# Side-chain replacements in a minibinder against a Euechinoidea C2 domain-containing protein

The target was a C2 domain-containing protein from Euechinoidea.

Target sequence: MITGNLGRLLISLAYLPSLERLSCVILRAKDVKCEKGTNVSSLETYVKVTLMCGVDKVKSRKTAIIRGTDNPVYTESLCFVVPMSYIDETSLVIQLTQHAQLKKDKILGQVILGPYIYTQGSAISHWGKMLARREAAKQWHNLYL

Starting sequence of the 72-residue minibinder: SRELRKKIAAQKKIIKKLMKKLEKAQDAKPKSKKGKKKQKARIKFLKAVLRINTRIFKELEDQLRALLKAAQ

The two are predicted to dock like this:
Amino acid sequence: MITGNLGRLLISLAYLPSLERLSCVILRAKDVKCEKGTNVSSLETYVKVTLMCGVDKVKSRKTAIIRGTDNPVYTESLCFVVPMSYIDETSLVIQLTQHAQLKKDKILGQVILGPYIYTQGSAISHWGKMLARREAAKQWHNLYL
Amino acid sequence: SRELRKKIAAQKKIIKKLMKKLEKAQDAKPKSKKGKKKQKARIKFLKAVLRINTRIFKELEDQLRALLKAAQ
């Protein structure tokens, strides 16, 4: 099995119901596994975050491209408008992506946060912690394909 | 090992729910071109969620096996 060693991503989540604002801060990644044949000195990555309502895509936002490292630091806040009536149907698809100039960009790893992933074997999940604390919650996540 | 067994059981329930949602999406019969594209996107998303949760389930099972082997 090759999955499970694709690196980790540090994410901060906050939801402010009065502002209907879901904030997803992409802080940094560690030990990113680039596509075979890519050396780290030429590696270009960004993180794409897609807001889902149920199983439907609503909106996507991307970080800037970070170059030359498999431990990129993004430190970029990606905000979404999410009404309180929809928060229980909301999920975020978070994809660490290798940028390529001559071919399609490639997803190097992803994590999905929200109600569909909320019960990943923990009563204290990042999504639930965000909702319960009313303040930003920061957590490392393993990346998967 | 009791904590791991609880996590594994919970993950199994999530995977069952996701499989049912995927089946429902696959069984839909949209008639418009727009509806068919939406169905394809929903299936793609549900397959990705299911794949990740299945991977997590296998990781938990591997942890339990390692724990039980170390206790021999």

All structures and changes in binding described here are computational predictions, not experimental observations.

## The second helix and the target's strands

The first variant, I52->V, was predicted to be deleterious. In the binder's second helix, I52 had rested against target Q110, I112 and Y144. Valine, shorter by one carbon, kept no lasting contact, and binder R51 also lost its packing against target L145. The site appeared to need the reach of isoleucine.

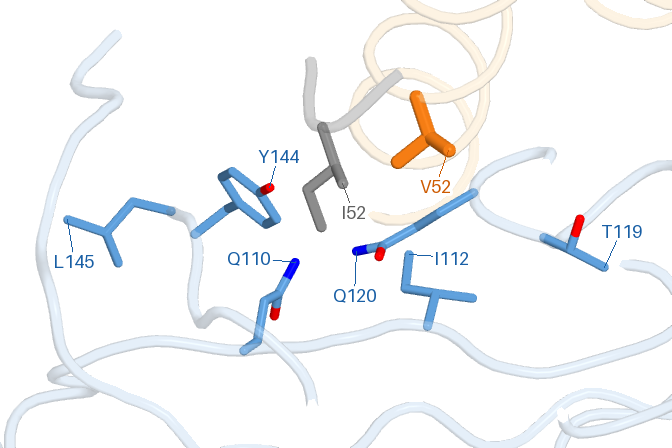
I52->V near target Q110, I112 and Y144, with the old side chain in gray, the new one in orange and target residues in blue. Dashes in these pictures mark polar contacts in a single prediction; the discussion ignores those that don't recur across predictions.

Combining F45->I with E59->L in the same helix was predicted to be strongly deleterious. Binder F45 had lain against a hydrophobic patch of target M52, V55 and V93, while E59 had hydrogen-bonded to target Y144. The variant could not be placed reliably on the target. Removing either the broad ring or the hydrogen-bonding carboxylate could have been responsible.

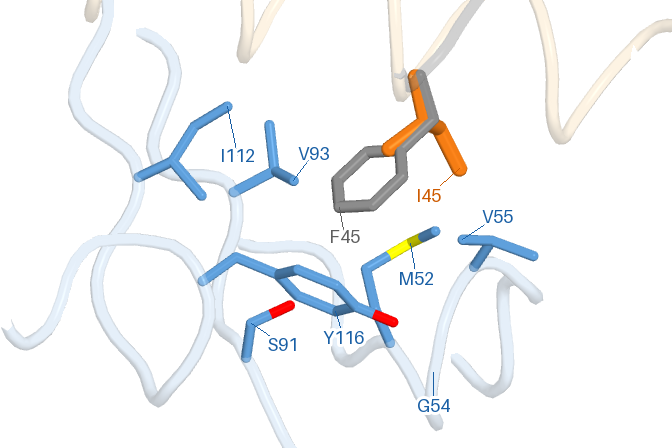
F45->I, laid onto the earlier design's pose, near target M52, V55 and V93.

For K58->M, also in the second helix, the prediction was deleterious. Neither lysine nor methionine touched the target consistently, so the contacts did not explain this result.

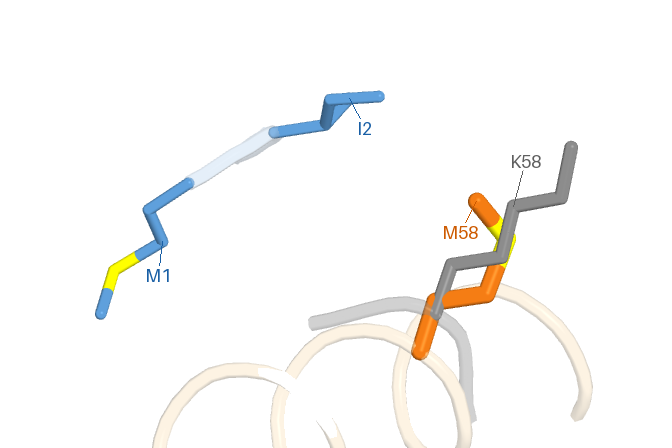
K58->M with target M1 and I2.

The replacement F45->Y was predicted to be deleterious. Tyrosine preserved the binder's contacts with target M52, V55 and V93 and added a hydrogen bond to target S91. That bond may not have repaid the cost of stripping water from a hydroxyl group beside a hydrophobic patch.

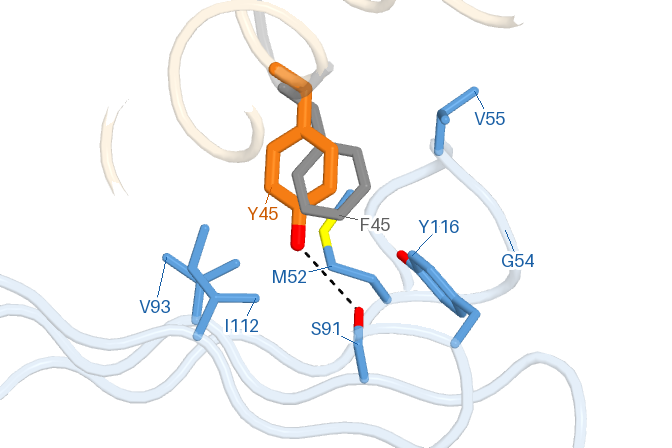
F45->Y among target M52, V55, S91 and V93.

A deleterious effect was computed for R51->N. From the second helix, the binder's arginine had both hydrogen-bonded to the backbone of L145, the last residue of the target chain, and leaned against that residue. Asparagine retained the bond but not the packing, suggesting that the nonpolar stem of arginine had been useful.

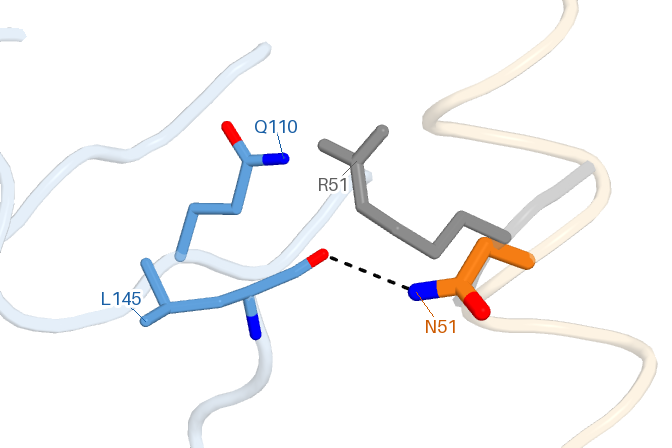
R51->N beside target Q110 and L145.

Together, A41->N and A48->I in the second helix were predicted to be beneficial, and this variant became the current lead. Binder position 41 had no persistent target contact with either residue. At position 48, alanine had only grazed target Q110 and I112, whereas isoleucine settled against Q110. Better filling of this space was the likelier explanation, although neither replacement was tested alone.

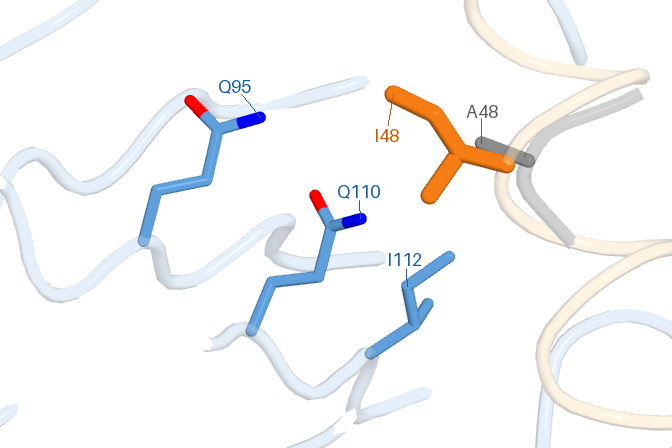
A48->I near target Q95, Q110 and I112.

Against the new lead, I48->H with K58->M was predicted to be strongly deleterious. No dependable binding arrangement emerged. A flat, polar imidazole may have fitted poorly where binder I48 had met target Q110, but K58->M had already been unfavorable alone, so the loss could not be assigned to histidine only.

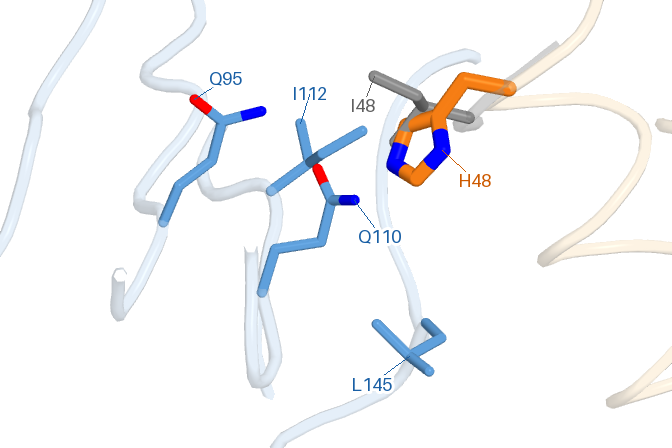
I48->H near target Q95, Q110, I112 and L145.

The pair I48->A and R51->K was predicted to be deleterious. Lysine reproduced both the backbone hydrogen bond and the packing of binder R51 at target L145, while the restored alanine merely brushed target Q110. Because this variant still carried N41, it supported the inference that the larger side chain at position 48 had driven the earlier gain.

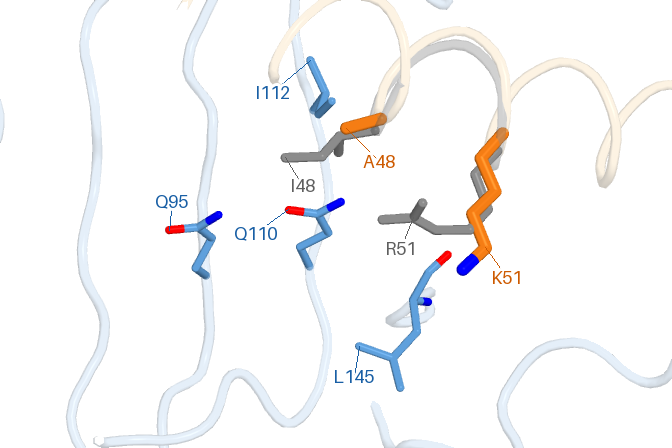
R51->K and I48->A with target Q110, I112 and L145.

When R51->K was paired with K58->R, the predicted effect was neutral, and the current lead was retained. Binder K51 lay against target L145, this time without the hydrogen bond, and position 58 stayed out of regular contact. Set beside R51->N, this suggested that packing mattered more than hydrogen bonding at position 51. It also pointed to I48->A as the costly replacement in the preceding variant.

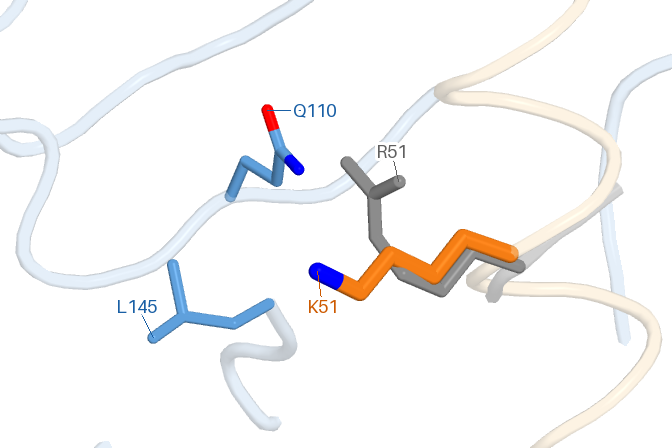
R51->K beside target Q110 and L145.

## The first helix, the target's Y116–Q120 loop and binder position 61

In the binder's first helix, L18->N was predicted to be beneficial, and it was carried forward into the current lead. Leucine had rested on target Y118, whereas the asparagine amide hydrogen-bonded to the backbone of target I117. In the second helix, binder I48 gained contact with target I112 and binder I52 with target V111, although binder I56 lost contact with target Q120. Exposed loop backbone offers partners for a short polar side chain, and the new bond may have helped to seat both helices.

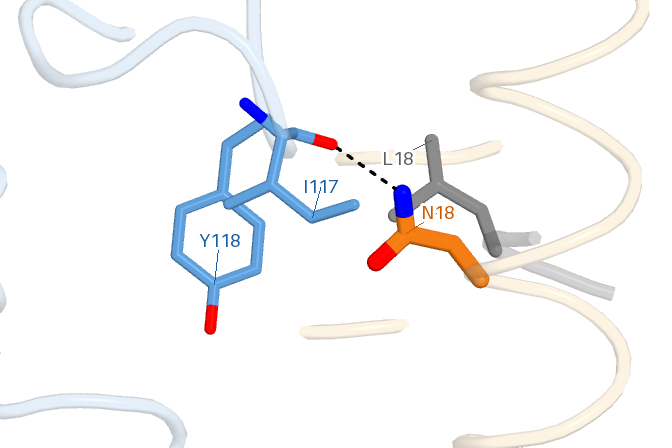
L18->N next to target I117 and Y118.

The replacement E61->Q, late in the second helix, was predicted to be neutral and was not kept. Neither residue engaged the target steadily, consistent with a binder position where the negative charge mattered little.

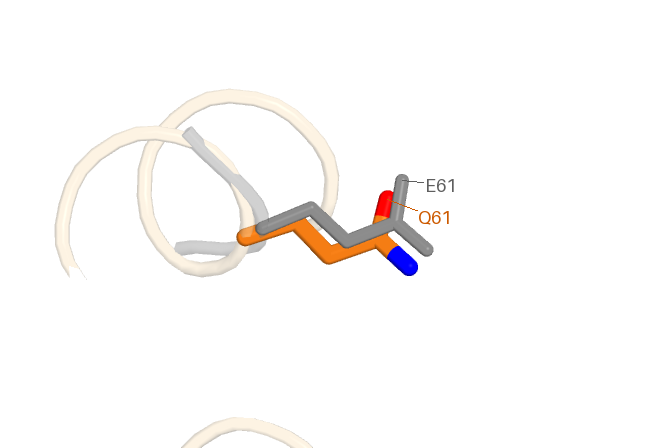
E61->Q, with no target residue close enough to be drawn.

Back in the first helix, I14->L had a deleterious predicted effect. Binder I14 had fitted against target Y116 and Q120; leucine kept Y116 but exchanged Q120 for I117. Since the two side chains are isomers of similar hydrophobicity, the position of the branch probably determined how well each fitted the loop.

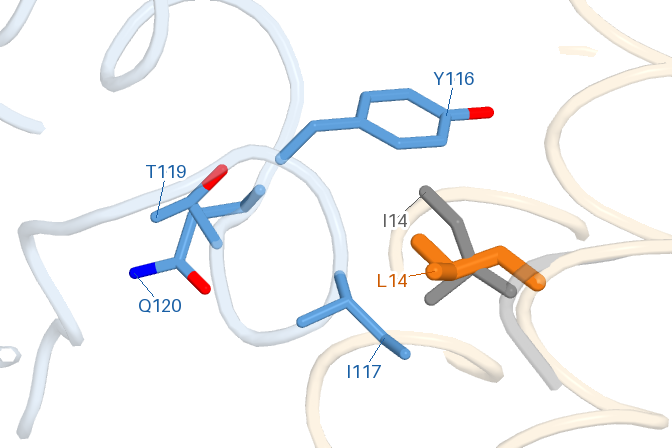
I14->L with target Y116, I117 and Q120.

Introducing I14->L and N18->L together was predicted to be deleterious. Binder L14 now met target I117 and Y118 instead of Y116 and Q120, and L18, unable to form the side-chain hydrogen bond to I117, found no stable contact. Binder E59 came to rest against target Y144, but binder I48 lost target I112. The outcome agreed with the earlier single replacements, which had favored I14 and N18 over leucine.

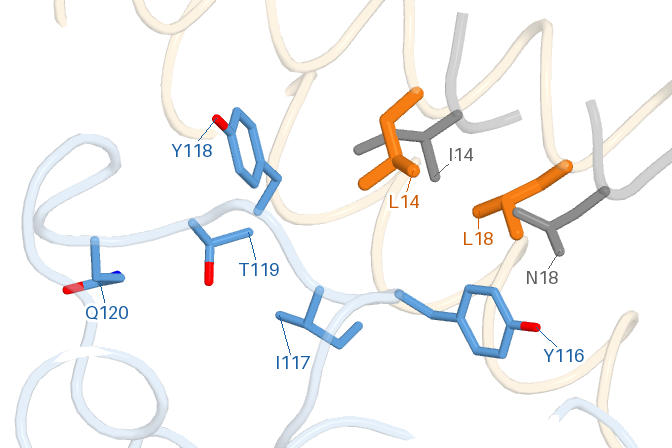
I14->L and N18->L along target Y116, I117, Y118 and Q120.

For Q11->S, the prediction was beneficial, and the variant became the current lead. Glutamine at this first-helix position had scarcely reached target Q120, whereas serine hydrogen-bonded to it. In the binder's second helix, N53 also gained a hydrogen bond to Q120, and I56 recovered its contact with that residue. The smaller side chain may have left room for both helices to close around the target glutamine.

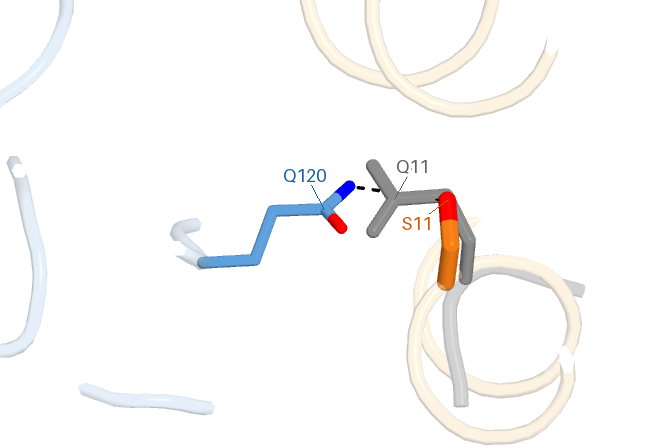
Q11->S beside target Q120.

The replacement I14->S was predicted to be deleterious. In the current lead, binder I14 lay against target Y118 and Q120; serine traded this packing for hydrogen bonds to Q120 and the I117 backbone. Binder K21 and E59 gained hydrogen bonds to target Y118 and Y144, respectively. However, binder N53 now touched Q120 without bonding to it, and binder R42 no longer packed against target D56. The added polar contacts apparently did not compensate for the loss of a well-fitted hydrophobic side chain.

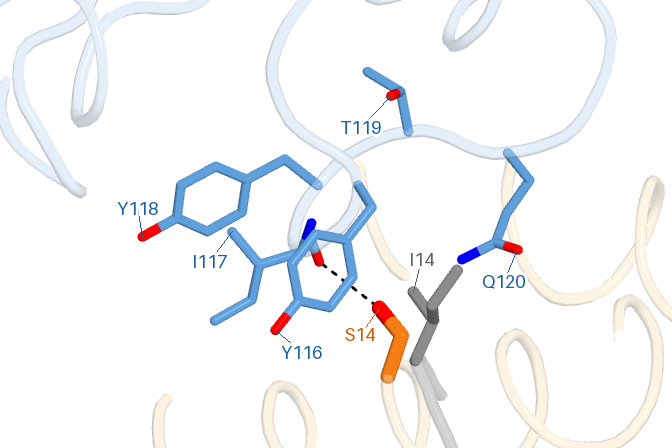
I14->S with target I117, Y118 and Q120.

## Contacts at the target's V55, L145 and I117–Q120

A neutral effect was predicted for L46->I with R51->V in the second helix, so the current lead stood. Binder I46 met target V55 as leucine had, and V51 stayed against target L145 without a hydrogen bond. Binder I48 gained contact with target V93, while binder R42 lost its packing against target D56. Unless the replacements offset each other, this again suggested that nonpolar contact with L145 was sufficient at position 51.

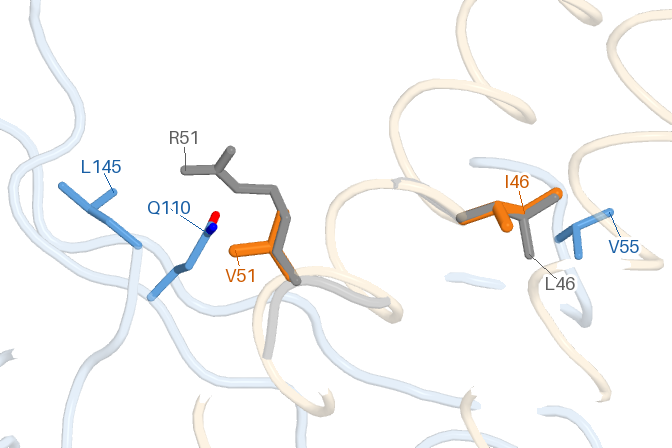
R51->V and L46->I with target V55, Q110 and L145.

The first-helix pair S11->E and N18->D was predicted to be strongly deleterious. Binder S11 had bonded to target Q120, but glutamate only skimmed target Y118. Binder N18 had bonded to the I117 backbone and rested on Y118, and aspartate did neither. The binder shifted on the target, and its I14, R42 and F45 lost packing against target Q120, D56 and Y118, respectively. Aspartate cannot donate a hydrogen bond as asparagine does, and carboxylates are costly to bury, but the contributions of the two replacements could not be separated.

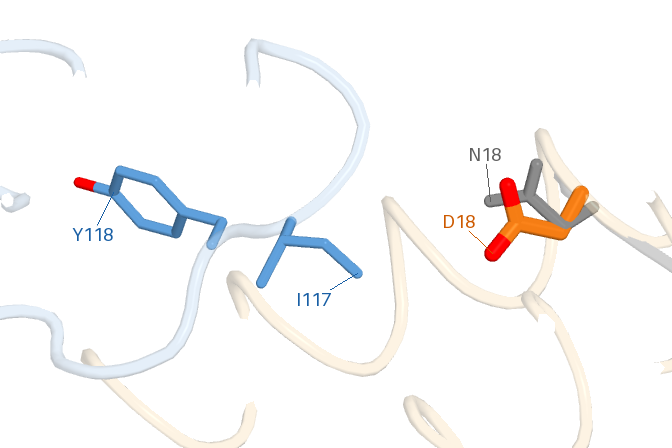
N18->D next to target I117 and Y118.

## The assembled interface

The best design overall carried Q11->S, L18->N, A41->N and A48->I. It was predicted to bind far better than the starting design, with a confidently modelled interface.

Final sequence: SRELRKKIAASKKIIKKNMKKLEKAQDAKPKSKKGKKKQKNRIKFLKIVLRINTRIFKELEDQLRALLKAAQ

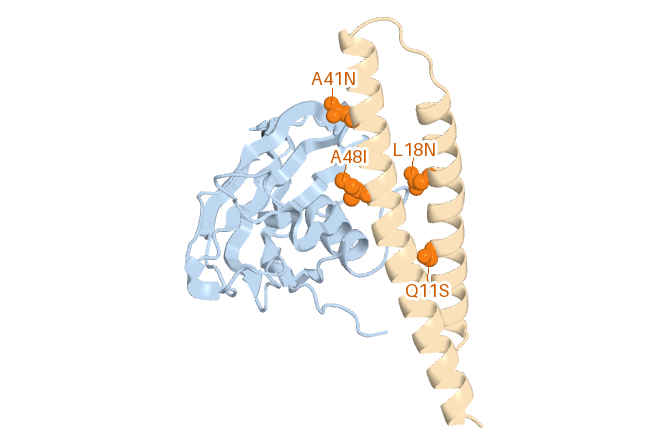
The whole final complex, with the target in pale blue, the binder in pale orange and side chains that differ from the start as orange spheres.

Along the target's strands, the predictions favored closely fitted hydrophobic side chains on the binder's second helix: phenylalanine at 45 against target M52, V55, V93 and Y118, isoleucine at 48 against Q110 and I112, and isoleucine at 52 against Q110, V111, I112 and Y144. Binder position 51 seemed to need nonpolar contact with target L145, which arginine, lysine and valine all supplied, and position 46 accepted leucine or isoleucine against target V55. Binder V49, R55 and I56 extended the packing, and R42 formed a salt bridge with target D56, although these positions were never varied.

At the target's Y116–Q120 loop, the predictions favored small, uncharged hydrogen-bonding residues on either side of a hydrophobic one: binder S11 for target Q120, N18 for the I117 backbone, and I14 between them, with N53 bonding to the loop from the second helix. They disfavored smaller side chains at binder positions 48 and 52, tyrosine at 45, asparagine at 51, methionine at 58, leucine or serine at 14, and acidic residues placed together at 11 and 18. Additional hydrogen bonds were not favored where they displaced or intruded on well-fitted hydrophobic packing.